The starting design was a largely helical, 84-residue minibinder set against a DUF1697 domain-containing protein from Chloroflexi bacterium HGW-Chloroflexi-10. Every structure and binding effect described here was predicted by computation, not measured.

Target: MEGGGMNSYVILMRGINVGGKNKIPMAELKLHHEELGFESVVTYIQSGNVVLRSDLDAEALSAKIEDMLPKKFTLNSSIIRVVALEYETFKKIVMQAPKEFGEDIANYRYNVIFLMNFSTTKAMEQIDARQGVDEVWQGDKAIYYRNSIPNASKSHLSKITQQPIYQFITIRNWNTTTKLLQLLEEHKI

Starting design: DDDDEAEEYLRELAREVLDEFESGGTEGIEELADGFPIDDIETEDDLAAAVLKIFEATDPELAFGMSDADAMRIINEVFEEARQ

Predicted starting complex, target first:
């Protein structure tokens, strides 16, 4: 029996379906995850989100998926990176969001920044939020970001895209993030 | 480099969404959204907002580096070009 060893994971991919490059159909993504022996595989939208069950730990999971992708798909020279988050870790990320995060969609864009091989402390050193436009909260395993829609300015945001950390983050809006938790809850057992 | 690619991709997305809308409604737009919920579309402003939401949901890395104001300007340029 695998009850003590099987965990539910969210898999977040960076570098697939980016600007029309590295196109991966979600049905094929699902199929190849199933061929690796993962259980209860569900994909969600082209940004590369997968919910699954496995007895591998997060590092082994992400390494196995990163190895599979270039073997199964014709990819450009872009590097695809994968972060695997166990259910309790992902649930904590959602539950630790700032109070009322995601609730004023008329005035704000809400995003969660997930990190690959960086601590949130190190990542925060490269993020320069503009007062009155950008608001950033450091979490334990993720960074929460919102920016004002009426006062949208890119000056400090473009600095983030030029920092070394940018290639080691993957970003999901709050709606996607909460949907992934819902999918995890539905497929936990 | 990445900024130029984001703008070109957004222009293509805007054209695809506009083409689907002009073809008879929102069903093709929902396919482009790949399961992300899209609000009702009744005006050109609604259509532009839909493009932005699809862009943010399906290509978050490119969308993160672009302000909503810049994205909306690009989308509206595409819509104006299509009226020629």
């Amino acid at each position: 029996m695998e009850g003590g060893g099987m965990n539910s994971y969210v898999i977040l991919m960076r570098g697939i379906n980016v600007g029309g490059k590295n196109k991966i159909p979600m049905a094929e993504l699902k199929l190849h995850h199933e061929e690796l022996g993962f259980e209860s595989v569900v994909t969600y939208i082209q940004s590369g989100n997968v919910v699954l069950r496995s007895d591998l730990d997060a590092e082994a999971l992400s390494a196995k998926i990163e190895d599979m992708l270039p073997k199964k798909f014709t990819l450009n020279s872009s590097i695809i990176r994968v972060v695997a988050l166990e259910y309790e870790t992902f649930k904590k990320i959602v539950m630790q969001a700032p109070k009322e995060f995601g609730e004023d969609i008329a005035n704000y864009r809400y995003n969660v920044i997930f990190l690959m091989n960086f601590s949130t402390t190190k990542a925060m050193e490269q993020i320069d939020a503009r007062q009155g436009v950008d608001e950033v909260w450091q979490g334990d395993k993720a960074i929460y970001y919102r920016n004002s829609i009426p006062n949208a300015s890119k000056s400090h945001l473009s600095k983030i895209t030029q920092q070394p950390i940018y290639q080691f983050i993957t970003i999901r809006n709050w709606n996607t993030t909460t949907k992934l938790l819902q999918l995890l809850e539905e497929h936990k057992i | 480099d990445d900024d130029d690619e984001a703008e070109e991709y957004l222009r293509e997305l805007a054209r695809e969404v506009l083409d689907e809308f002009e073809s008879g409604g929102t069903e093709g737009i929902e396919e482009l959204a790949d399961g992300f919920p899209i609000d009702d579309i009744e005006t050109e402003d609604d259509l532009a907002a839909a493009v932005l939401k699809i862009f943010e949901a399906t290509d978050p890395e490119l969308a993160f580096g672009m302000s909503d104001a810049d994205a909306m300007r690009i989308i509206n340029e595409v819509f104006e070009e299509a009226r020629q």

The binder's fourth helix lay along the target, with Phe64 among hydrophobic side chains. Binder Glu56 and Asp68 formed salt bridges with target Arg109, while a binder loop brought Asp34 to target Ile45 and Gln46. Each mutant was built from, and compared with, the best design so far, called the baseline.

The first mutant carried p.Ala63Phe in helix 4, where the alanine's backbone hydrogen-bonded to target Arg109. With this edit, predicted binding suffered. No reliable placement emerged, so the contacts offered no explanation, and the edit was set aside.

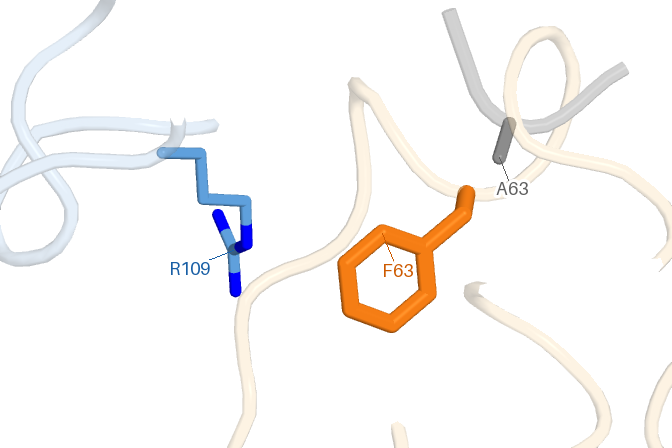
The p.Ala63Phe edit beside target Arg109, with the old side chain gray, the new one orange and target residues blue. Throughout, dashed lines are the polar contacts of just the one model drawn; the discussion ignores those that don't recur across predictions.

In helix 3, p.Thr58Ile replaced a threonine resting against target Gln46. What followed for computed binding was no net effect. Isoleucine, also branched, kept that contact, though a few others lapsed. The hydroxyl seemed dispensable, but the baseline stood.

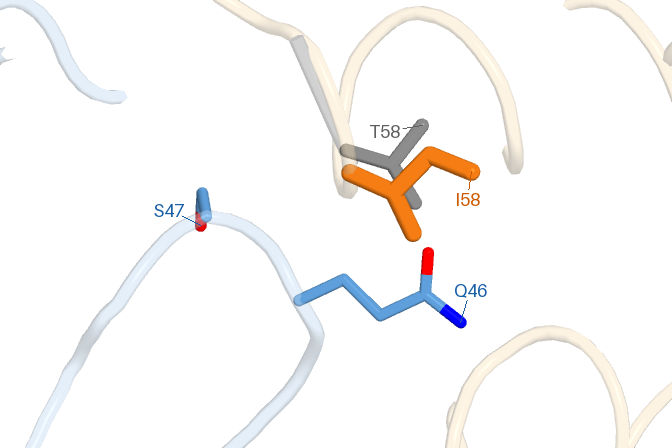
The p.Thr58Ile edit with target Gln46 and Ser47.

Next, p.Phe64Leu and p.Gly65Phe were paired in helix 4. Phe64 had touched target Tyr145, Leu157, Ile160 and Ile171, while Gly65 only grazed Leu157 and Thr161. This mutant's predicted binding paralleled the baseline's. Leu64 met target Leu157 and Ser158, and Phe65 covered Ser158 and Thr161. The new ring may have offset the smaller side chain at 64. The pair was not adopted at this point.

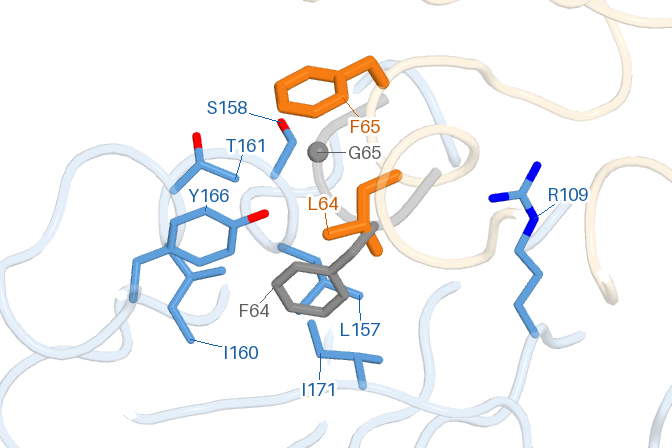
The p.Phe64Leu and p.Gly65Phe edits near target Leu157, Ser158, Thr161 and Ile171.

The same two edits were then combined with p.Lys53Glu, at a helix 3 lysine without lasting target contact. The trio seemed to enhance predicted affinity and became the baseline. Leu64 now also reached target Tyr145, and binder Glu61 leaned on target Tyr166 and Ile171. Only p.Lys53Glu distinguished this mutant from the previous one, yet the glutamate made no steady contact either. Its effect was presumably indirect, perhaps through long-range attraction to the target's basic residues.

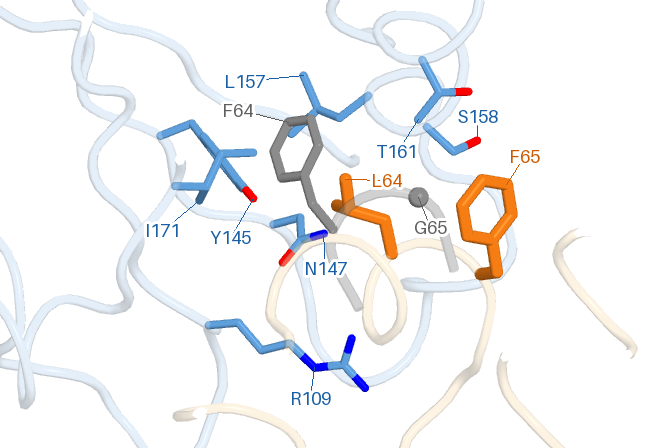
The p.Phe64Leu and p.Gly65Phe edits with target Tyr145, Leu157, Ser158 and Thr161.

Another mutant joined p.Leu32Val, in helix 2, with p.Leu64Met. Leu32 had a backbone hydrogen bond to target Gln46, and Leu64 touched target Tyr145, Leu157 and Ser158. Relative to the baseline, these edits made a poorer predicted binder and were dropped. Val32 kept the bond, but Met64 missed Tyr145. Flexible methionine may have fitted less snugly, or valine may have unsettled its helix; the two could not be separated.

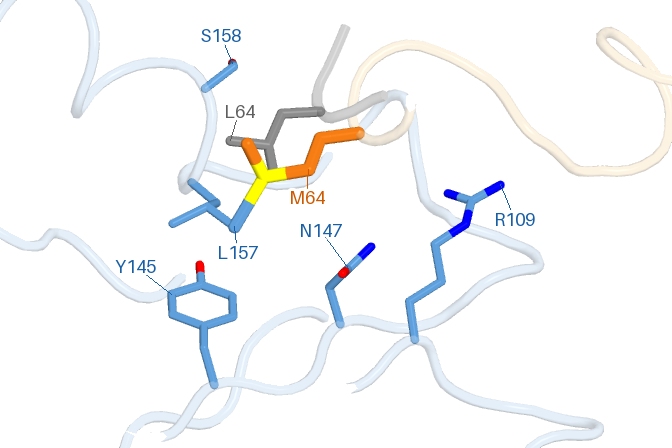
The p.Leu64Met edit near target Tyr145, Leu157 and Ser158.

The loop edit p.Asp34Gly removed a side chain lying against target Met26 and Ile45. Modelled binding improved, and the edit was carried forward. Gly34 formed a backbone-to-backbone hydrogen bond with target Ile45. Glycine probably let the main chains approach, while also removing a charge from a greasy surface.

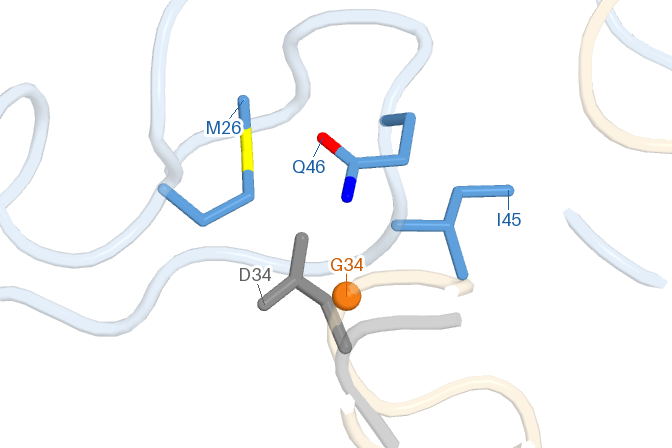
The p.Asp34Gly edit with target Met26, Ile45 and Gln46.

In helix 2, p.Glu31Leu changed a residue that only brushed target Gln46. The predicted consequence was impaired binding, so the baseline stayed. Leucine was equally peripheral, and binder Glu5 lost its salt bridge to target Lys21. A hydrophobic side chain may have had nothing to bury against here, though the contacts explained little.

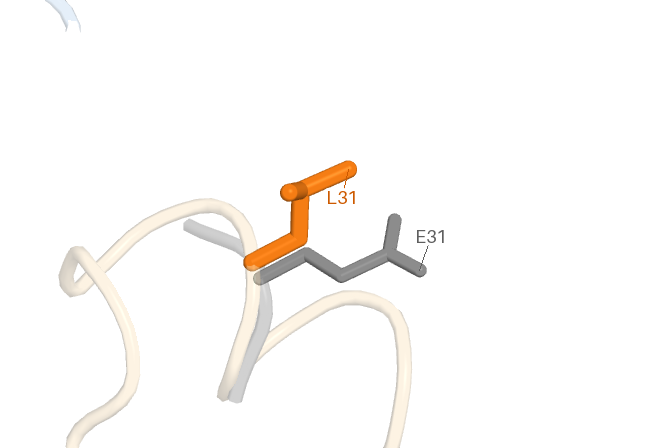
The p.Glu31Leu edit, with no target residue near enough to be drawn.

Back in the loop, p.Gly35Lys altered a glycine in faint contact with target Tyr44 and Ile45. This mutant underperformed the baseline in predicted binding and was discarded. Lysine merely skimmed Tyr44, so it may have restricted the loop's backbone while offering nothing in return.

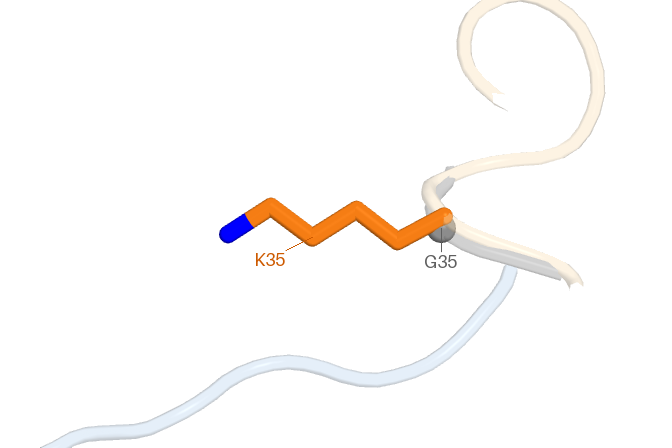
The p.Gly35Lys edit, too far from target residues for any to be drawn.

Then came p.Leu32Phe, p.Gly34Ser and p.Phe65Leu together. Leu32 and Gly34 had bonded through their backbones to target Gln46 and Ile45 respectively, and Phe65 covered target Ser158 and Thr161. The set appeared to diminish computed affinity sharply and was rejected. Phe32 kept its bond, but Ser34 traded its own for side-chain contact with target Met26 and Ile45, and Leu65 scarcely reached Ser158. Two separate patches had apparently loosened, though no single edit could be blamed.

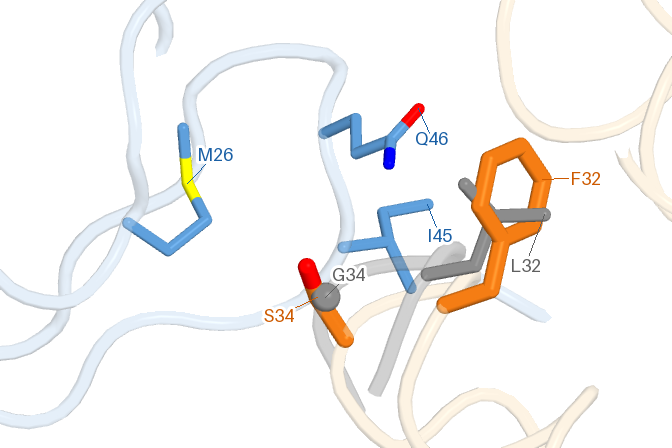
The p.Gly34Ser and p.Leu32Phe edits near target Met26, Ile45 and Gln46.

The edit p.Phe36Ala truncated a loop residue that by then rested on target Ile45. It made a far poorer predicted binder than the baseline and was not kept. Alanine held no steady contact, and binder Gly34's bond to Ile45 vanished, as did salt bridges to target Lys21 and Lys23. The ring probably both covered Ile45 and braced the loop for backbone pairing.

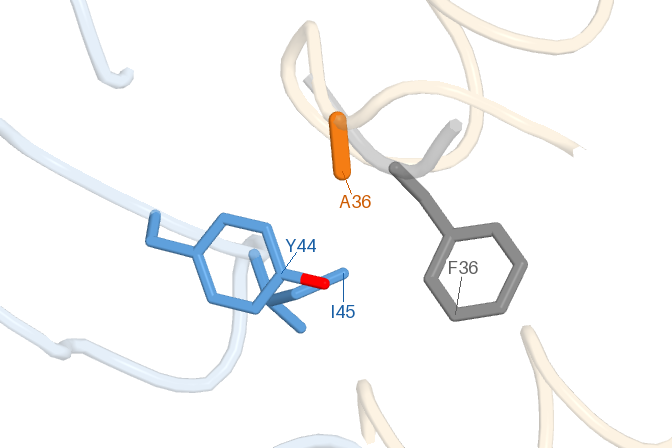
The p.Phe36Ala edit with target Tyr44 and Ile45.

Just before helix 4, p.Asp59Leu replaced an aspartate hydrogen-bonded to the backbone of target Gly19. Binding was predicted to suffer, and the aspartate stayed. Leucine met target Val18 but could not supply that bond, and binder Leu32 lost its bond to target Gln46. Hydrophobic contact seemed a poor substitute for a polar anchor on exposed backbone.

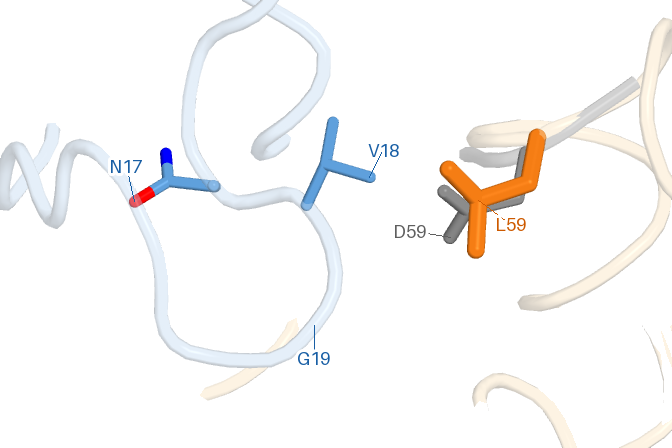
The p.Asp59Leu edit beside target Asn17, Val18 and Gly19.

In the loop after helix 4, p.Ser67Tyr enlarged a residue at the fringe of target Arg109 and Ala152. No net change in modelled binding followed, and the baseline held. Tyrosine lay against target Ile149 and Ala152, suggesting room but little reward at this edge. The salt bridge to target Lys21 lapsed here too, so its loss alone probably did not explain the earlier setbacks.

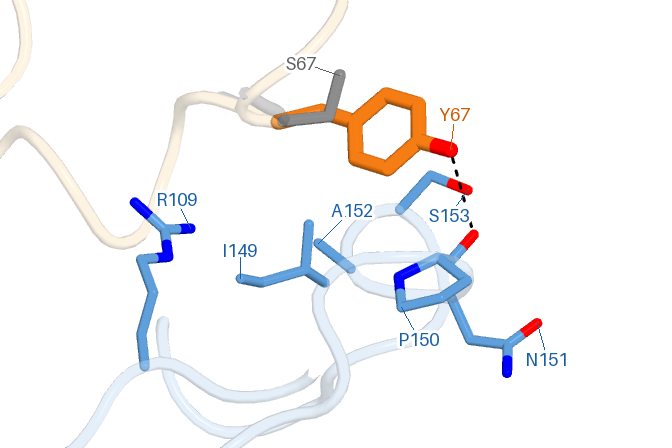
The p.Ser67Tyr edit near target Arg109, Ile149 and Ala152.

Helix 4 next received p.Glu61Asp with p.Ala63Phe. Glu61 had lain against target Tyr166 and Ile171, and Ala63 had its backbone bond to target Arg109. This mutant outperformed the baseline in predicted binding and replaced it. Asp61 touched and hydrogen-bonded to Tyr166, while Phe63 lay against Arg109, an arrangement that can favor an aromatic ring beside a cation. Since p.Ala63Phe alone had hurt the starting design, any benefit from it apparently depended on Asp61 or on the edits adopted since.

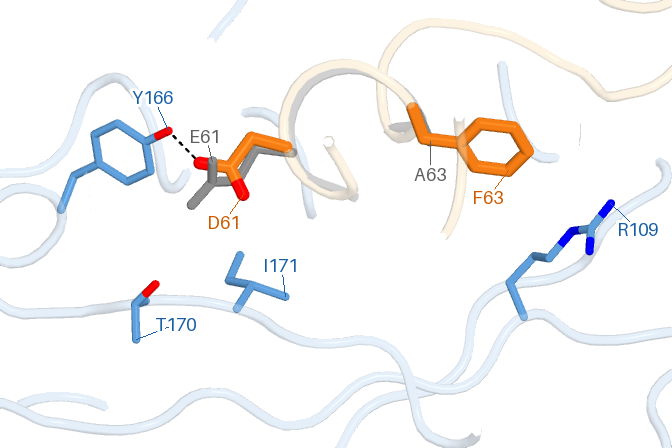
The p.Glu61Asp and p.Ala63Phe edits with target Arg109, Tyr166 and Ile171.

The pair p.Glu56Asp and p.Phe63Glu followed. Both original residues touched target Arg109, with Glu56 forming a salt bridge from helix 3. These edits seemed to cut predicted affinity severely and were abandoned. The binder could not be placed with any certainty, leaving the cause unknown, but offering more acid to the arginine was evidently not enough.

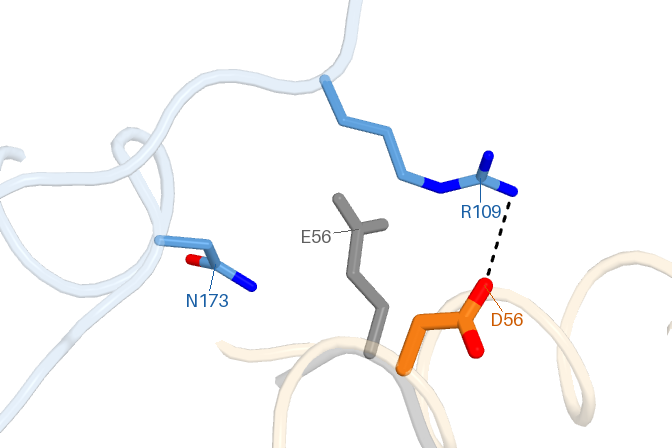
The p.Glu56Asp edit near target Arg109 and Asn173.

On its own, p.Glu56Ala removed that same salt-bridging glutamate. It made a better predicted binder than the baseline and was carried forward. Ala56 hydrogen-bonded through its backbone to target Asn173, while binder Leu64 lost touch with target Tyr145. With binder Phe63 and Asp68 also near Arg109, the glutamate may have been redundant, and small, helix-favoring alanine perhaps allowed closer seating.

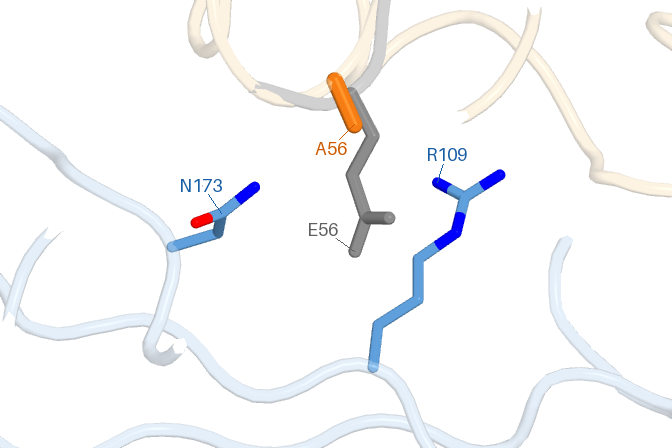
The p.Glu56Ala edit with target Arg109 and Asn173.

A further mutant combined p.Tyr9Ala, p.Leu62His and p.Ser67Thr. Tyr9, in helix 1, had covered target Gly19 and Gly20, whereas Leu62 only grazed Gly19 and Ser67 skirted target Arg109 and Ala152. Predicted binding was essentially unaffected, and the baseline remained. Ala9 retained only Gly19, His62 touched target Val18 and bonded to Gly19's backbone, and Thr67 met target Ala152 and Ser153. These gains may have balanced the loss of the ring.

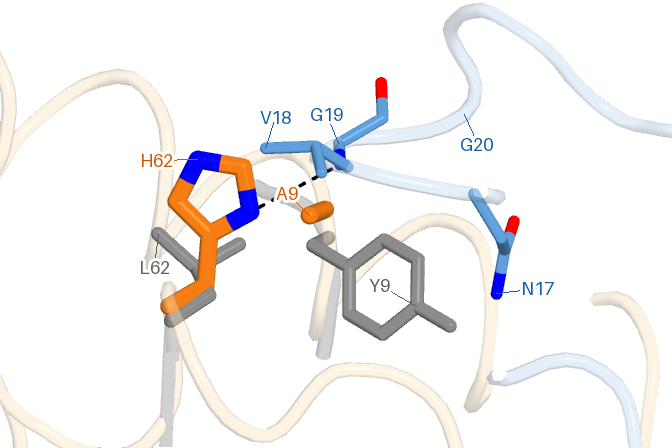
The p.Tyr9Ala and p.Leu62His edits near target Val18, Gly19 and Gly20.

The edits p.Leu62His and p.Ser67Thr, at those lightly engaged positions, were also tried with p.Leu32Phe, where leucine's backbone bonded to target Gln46. What followed was a large predicted impairment, and none was kept. Phe32 preserved its bond and Thr67 made the same contacts as before, but His62 touched only target Val18. Binder Ala57 and Asp59 lost their bonds to target Ser47 and Gly19. Both mutants containing Phe32 had fared very poorly, hinting that its bulk distorted the binder, although it was never tested alone.

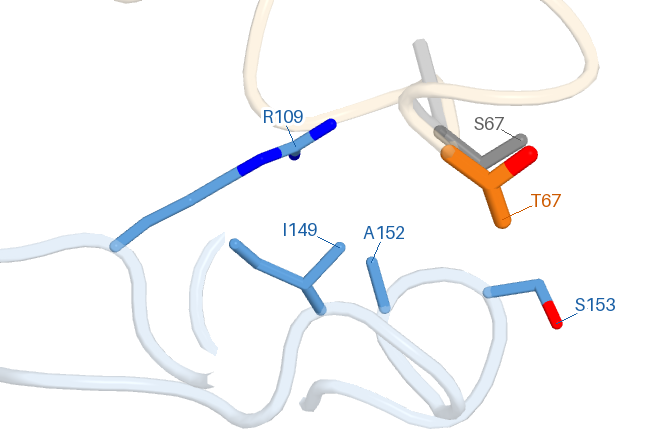
The p.Ser67Thr edit near target Arg109, Ile149, Ala152 and Ser153.

The best design overall therefore carried p.Asp34Gly, p.Lys53Glu, p.Glu56Ala, p.Glu61Asp, p.Ala63Phe, p.Phe64Leu and p.Gly65Phe. It was predicted to bind far better than the starting design, with a confidently modelled interface.

Final design: DDDDEAEEYLRELAREVLDEFESGGTEGIEELAGGFPIDDIETEDDLAAAVLEIFAATDPDLFLFMSDADAMRIINEVFEEARQ

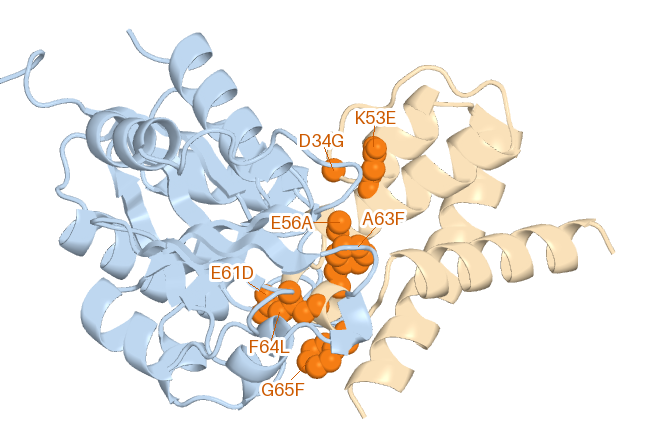
The whole final complex, with the target pale blue, the binder pale orange and side chains that differ from the start as orange spheres.

The predictions favored a binder that brought its backbone close to this target. At target Ile45 and Gln46, that meant glycines at binder positions 34 and 35, an aromatic Phe36 and, tentatively, leucine at 32. Small Ala56 suited target Asn173, while Asp59 and Asp61 supplied short polar side chains for target Gly19 and Tyr166. Hydrophobic Leu64 and aromatic Phe65 covered the helix bearing target Leu157, Ser158 and Thr161. Target Arg109 was served by binder Asp68 and, in this setting, Phe63, and glutamate was preferred to lysine at binder position 53. The predictions argued against trimming Phe36, putting leucine at 31 or 59, or assuming that an extra contact or salt bridge must help.